# Substitutions in a Minibinder Against a Bacterial Restriction Endonuclease

The target was a bacterial restriction endonuclease, or possibly one domain of it.

Target sequence: MSMKLAYTYEDHHSAGAEWDRRDLKEWLTDVFEAPAVKIAPRCTPDVRKHVETEFLKEGWALNVNLDQAHGLSVFAMQDDLAFQLQTGNMSRAPYDLLKLQYLFQSQKIEAAGIALPTREAAKIIGDNIANAERVIKELELFDRVITVPILVVAFE

Starting binder sequence: MTLDRLGEMFEKRFNQIVAENKGDEEGDERKYAVLLRKFFRAFERLMRGELDENDDDKVNLDSDTDDD

All structures and binding outcomes described here came from prediction rather than measurement.

## 1. D4Q

Next to the starting design, the D4Q variant was predicted to bind the target far better. Asp4, in the binder's first helix, had rested against target His70 and hydrogen-bonded to target Tyr95. Gln4 stayed against His70 and bonded to that residue's backbone instead, while binder Glu11 lost its salt bridge to target Arg92. Unlike aspartate, glutamine can donate a hydrogen bond, which may have suited this site. The variant became the parent sequence.

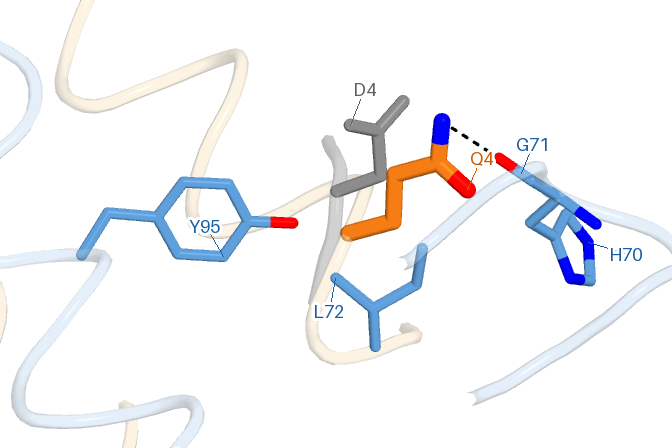
D4Q is shown with the old side chain in gray, the new one in orange, and target His70, Gly71, Leu72 and Tyr95 in blue. Only one of the repeated predictions is pictured each time, with dashes for its possible hydrogen bonds; the text counts only contacts that most of the models share.

## 2. F40W

Taken on its own, F40W appeared in the model to disfavor binding strongly. Phe40, in the binder's second helix, had sat against a hydrophobic patch formed by target Leu98, Phe142, Val145 and Ile146. With tryptophan there, the binder could not be placed reliably on the target. The fused indole rings were probably too bulky for the space. The parent sequence was retained.

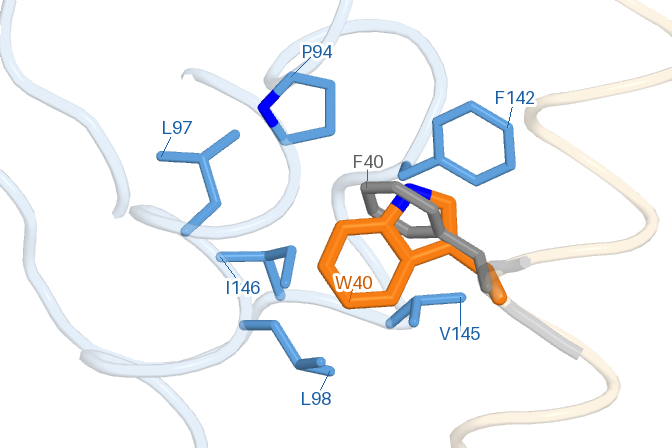
F40W is shown with target Leu98, Phe142, Val145 and Ile146.

## 3. Q4E

Introduced into the binder, Q4E gave a predicted affinity that was severely compromised. Binder Gln4 had touched target His70 and hydrogen-bonded to its backbone, whereas Glu4 lay against target Gly71. A carboxylate cannot donate a hydrogen bond as an amide can, which may have mattered in a parent sequence that made this bond. Gln4 was kept.

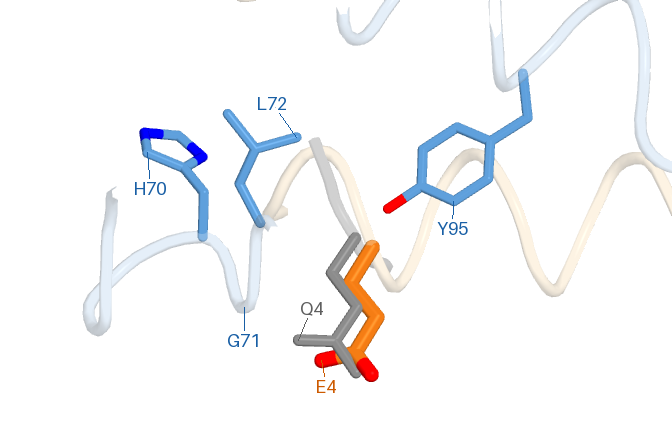
Q4E is shown with target His70, Gly71, Leu72 and Tyr95.

## 4. F39E

F39E in the binder was expected to lower affinity for the target sharply. From the second helix, Phe39 had contacted target Pro94, Tyr95 and Leu98, and the glutamate variant yielded no dependable model of the complex. Replacing an aromatic ring with a charged group probably removed hydrophobic contact and added the cost of stripping water from a carboxylate. The substitution was dropped.

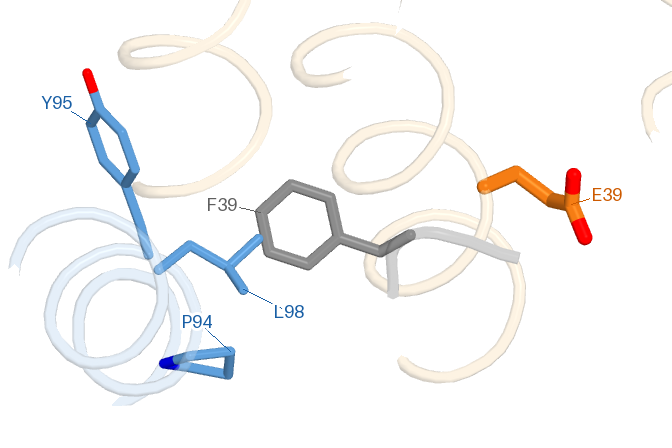
The F39E variant is laid onto the parent's pose beside target Pro94, Tyr95 and Leu98.

## 5. E44Q

With E44Q, the modelled binder appeared to bind the target far less tightly. Glu44, in the second helix, had leaned on target Val145, and the variant could not be positioned with any certainty. Glutamine is nearly the same size as glutamate, and that contact did not explain so large an effect. The parent sequence stood.

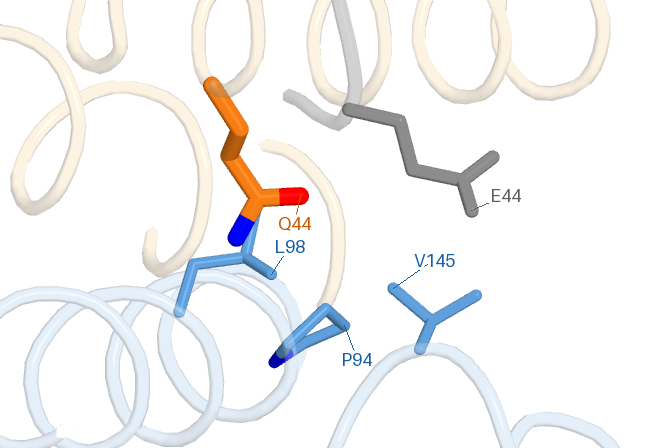
The E44Q variant is laid onto the parent's pose beside target Pro94, Leu98 and Val145.

## 6. F39Y

When the binder carried F39Y, its computed affinity for the target rose. Tyr39 kept the old ring's contacts with target Pro94 and Leu98 but not with Tyr95. Elsewhere, binder Leu3 exchanged target Leu72 for Lys99. The new hydroxyl formed no hydrogen bond to the target, so the gain may have come from a shift in how the helices were seated. F39Y joined D4Q in the parent sequence.

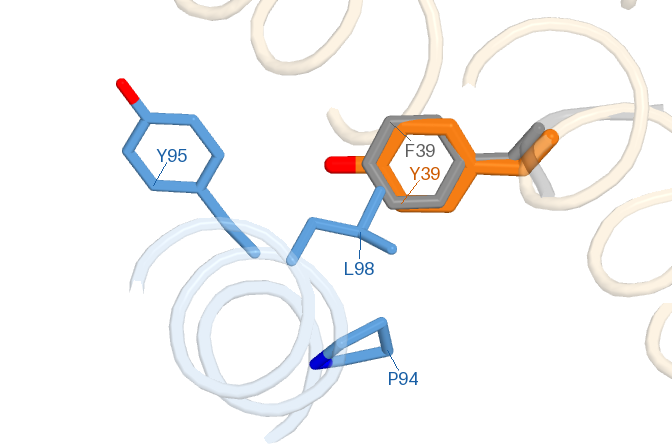
F39Y is shown with target Pro94, Tyr95 and Leu98.

## 7. E44D

Next to the parent sequence, the E44D variant was predicted to bind far worse. Binder Glu44 had reached target Val145, but Asp44 made no lasting contact with the target, and binder Leu3 parted from target Lys99. Aspartate is one methylene group shorter than glutamate, so it probably lacked the reach to meet the valine despite having the same charge. Glu44 was kept.

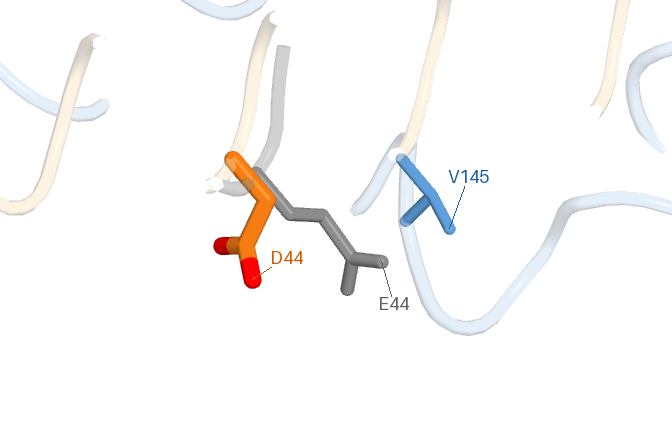
E44D is shown with target Val145.

## 8. Y32F

By itself, Y32F appeared to weaken predicted binding greatly. Tyr32, in the binder's second helix, had both touched and hydrogen-bonded to target Glu138, while Phe32 only grazed target Arg134. Binder Glu29 also lost its salt bridge to Arg134, and binder Leu3 came away from target Leu98 and Lys99. Because the two side chains differ only by a hydroxyl, its bond to Glu138 probably helped to anchor the binder. The parent sequence kept Tyr32.

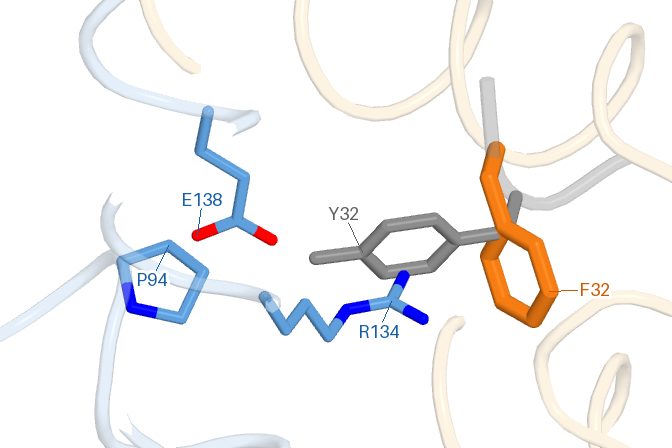
Y32F is shown with target Pro94, Arg134 and Glu138.

## 9. E44Q

Introduced into a binder that now contained Tyr39, E44Q gave a computed affinity that was essentially conserved. Gln44 lay against target Val145 as Glu44 had, suggesting that this contact depended more on length than on charge. The same substitution had been very damaging in variant 5, which differed only in having Phe39, so its effect apparently depended on the surrounding sequence. It was not carried forward.

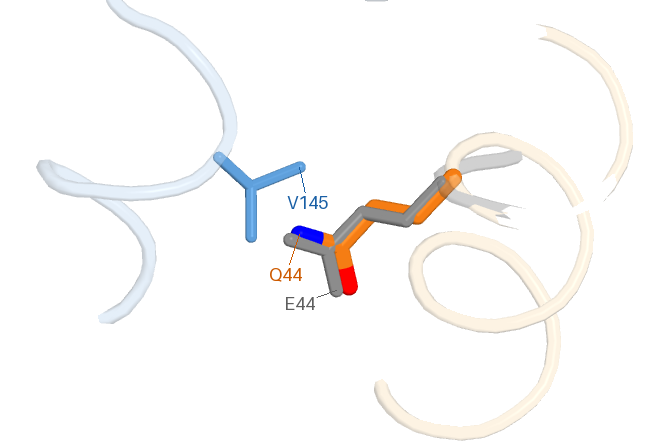
E44Q is shown with target Val145.

## 10. D28F

D28F in the binder was expected to raise affinity for the target. Asp28, early in the second helix, had no stable partner on the target, whereas Phe28 settled against target Met90. Binder Tyr32 now met Met90 as well, and binder Phe43 reached target Val145. Aromatic rings associate well with methionine's flexible, sulfur-containing side chain, and the gain probably reflected a wider hydrophobic interface. D28F entered the parent sequence alongside D4Q and F39Y.

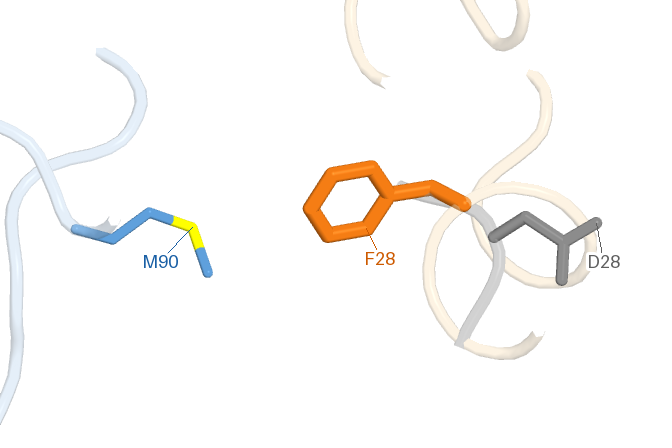
D28F is shown with target Met90.

## 11. Y39M

With Y39M, the modelled binder appeared to bind about as tightly as the parent sequence. Binder Tyr39 had contacted target Pro94 and Leu98, and Met39 contacted target Tyr95 and Leu98. Together with F39E, this suggested that the position needed a sizeable, largely nonpolar side chain but not necessarily a ring. Tyr39 stayed in place.

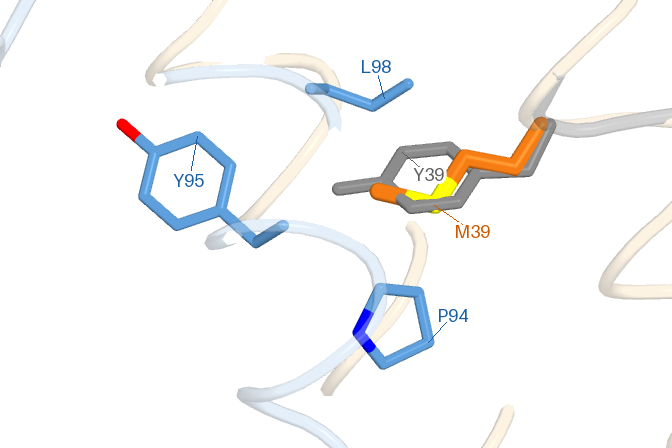
Y39M is shown with target Pro94, Tyr95 and Leu98.

## 12. F43V

When the binder carried F43V, its predicted affinity fell steeply. Phe43, in the second helix, had spanned target Leu98, Gln101, Tyr102 and Val145, of which Val43 reached only Leu98. Binder Thr2 also lost target His70, and binder Leu3 lost target Leu98 and Lys99. A new salt bridge from binder Glu25 to target Arg119 evidently did not compensate. Although hydrophobic, valine was probably too small to cover this surface, and its branched shape is less favorable in a helix. Phe43 was retained.

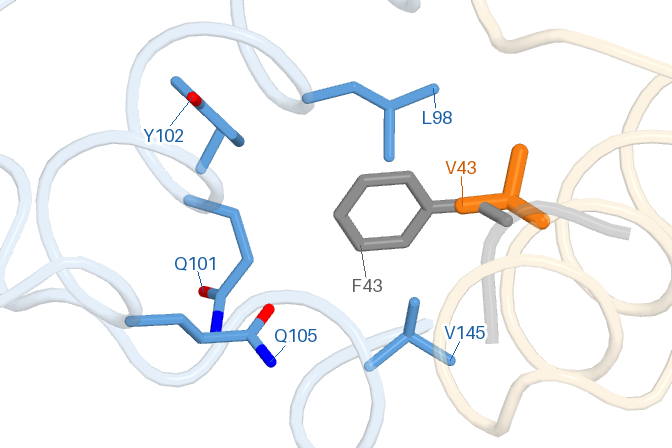
F43V is shown with target Leu98, Gln101, Tyr102, Gln105 and Val145.

## 13. R37P

Compared with the parent sequence, the R37P variant was predicted to bind about equally well. Pro37 touched target Phe142 from the second helix, just as Arg37 had. Binder Tyr32 moved its packing from target Met90 to Glu138, and binder Phe43 lost target Val145. Proline usually strains a helix because it lacks a backbone amide hydrogen, and the contacts did not explain why it was tolerated here. The substitution was not adopted.

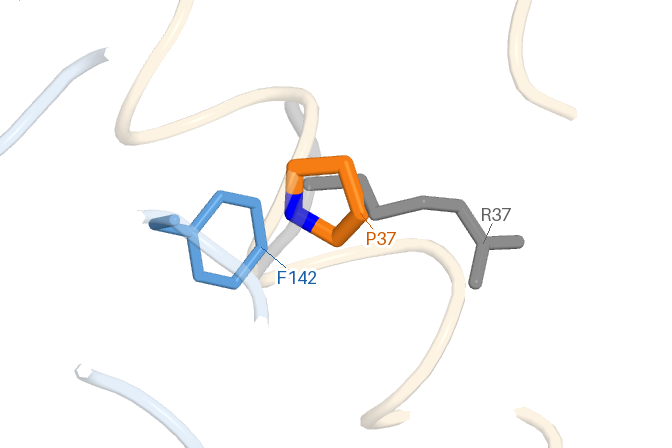
R37P is shown with target Phe142.

## 14. Q4E

As a single change to the current parent sequence, Q4E appeared roughly binding-neutral in the prediction. Binder Gln4 had rested on target His70, whereas Glu4 only brushed target His70 and Tyr95, and binder Leu3 lost target Lys99. In this parent, Gln4 no longer bonded to the His70 backbone, so there may have been less to lose than in variant 3. Gln4 remained.

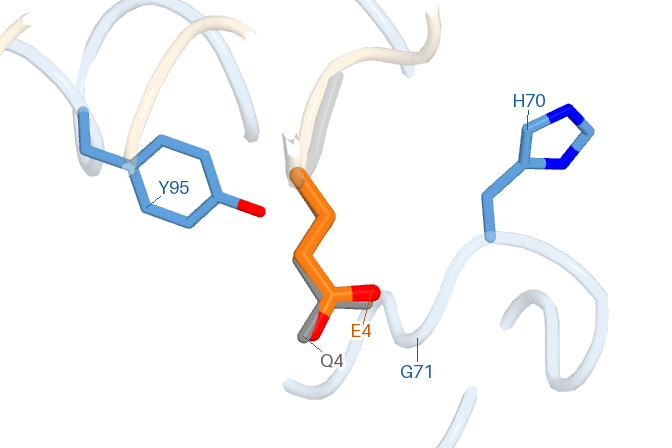
Q4E is shown with target His70, Gly71 and Tyr95.

## 15. E11R

Placed in the binder's first helix, E11R gave a computed affinity that was largely conserved. Glu11 had contacted and hydrogen-bonded to target Ser91, which Arg11 merely skimmed, and binder Leu3 lost target Lys99. Tolerance of both a charge reversal and a lost bond suggested that this polar contact contributed little, perhaps because water could replace it. The parent sequence was unchanged.

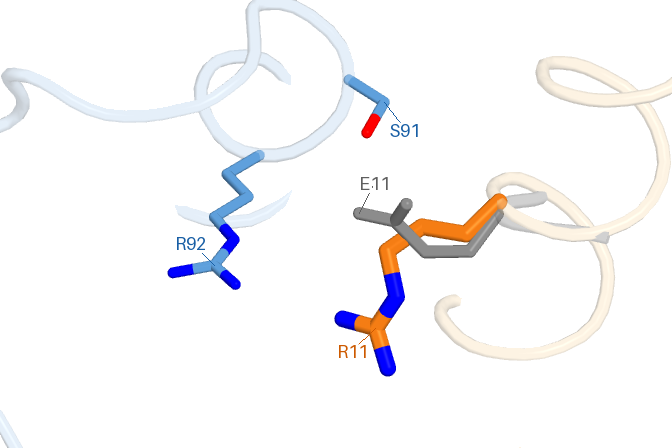
E11R is shown with target Ser91 and Arg92.

## 16. F40Y

F40Y in the binder was expected to leave affinity more or less intact. Tyr40 preserved the ring's contacts with target Leu98, Phe142, Val145 and Ile146, and it also touched and hydrogen-bonded to target Glu138. However, binder Tyr32 lost its own bond to Glu138, and binder Arg37 left target Phe142. The site seemed to accept a hydroxyl more readily than tryptophan's extra ring, but one hydrogen bond apparently just replaced another. Phe40 was kept.

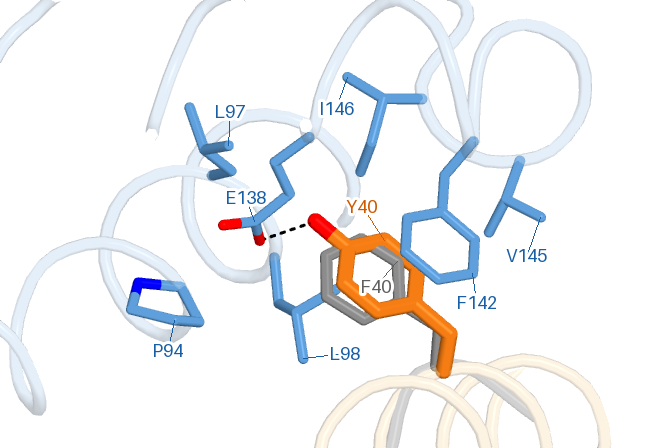
F40Y is shown with target Leu98, Glu138, Phe142, Val145 and Ile146.

## 17. E44Q

With E44Q made alongside Phe28 and Tyr39, the binder was predicted to hold the target about as tightly as before. Gln44 maintained the glutamate's contact with target Val145, although binder Phe43 lost touch with that residue. As in variant 9, a neutral side chain of similar length seemed sufficient. The parent sequence retained Glu44.

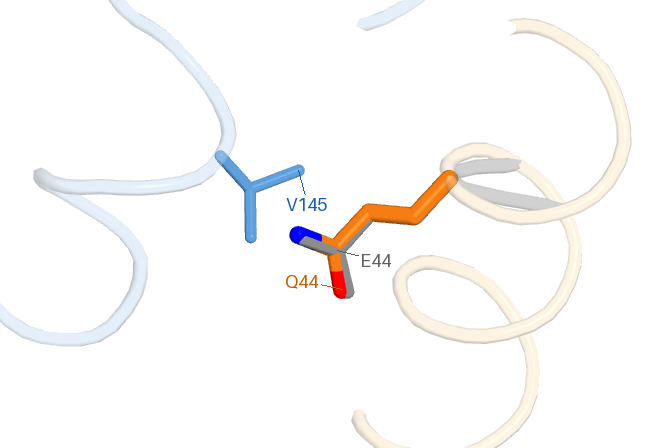
E44Q is shown beside target Val145.

## The resulting design and what the target favors

The best design overall was variant 10, which combined D4Q, D28F and F39Y and was predicted to bind far better than the starting design.

Final binder sequence: MTLQRLGEMFEKRFNQIVAENKGDEEGFERKYAVLLRKYFRAFERLMRGELDENDDDKVNLDSDTDDD

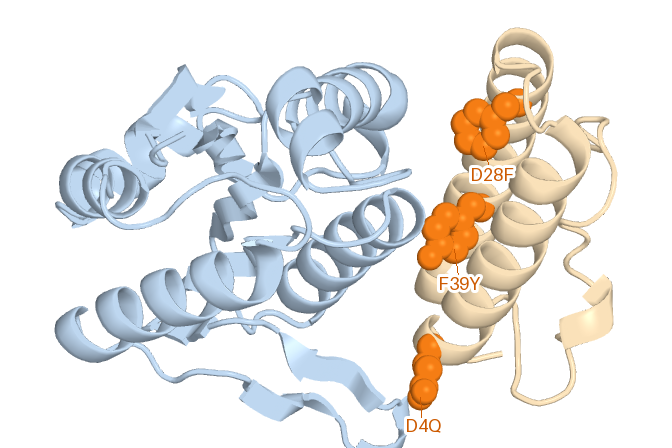
The final complex is shown with the target in pale blue, the binder in pale orange, and the side chains that differ from the start as orange spheres.

The predictions favored a binder whose second helix laid large, mostly nonpolar side chains across the target's helices. At binder position 39, near target Leu98, tyrosine outperformed phenylalanine, and methionine served about as well as tyrosine. Position 40 suited phenylalanine or tyrosine, position 43 favored phenylalanine's reach, and a phenylalanine at position 28 extended the interface at target Met90. Binder Leu3, Phe10, Phe14, Leu36 and Met47 also lined the interface but were not varied.

Among polar contacts, the predictions most clearly favored a binder tyrosine bonded to target Glu138, a role filled by Tyr32. Glutamine was the most dependable choice at binder position 4, beside target His70, as was glutamate at position 44, beside target Val145. Swapping amide and acid at either position was harmless in some backgrounds and very costly in another. Binder positions 11 and 37 each tolerated the one substitution tried.

The changes to avoid in the binder, according to the predictions, were a negative charge at position 39, tryptophan's bulk at 40, a side chain as small as valine at 43, the short aspartate at 4 or 44, and removal of the hydroxyl at 32.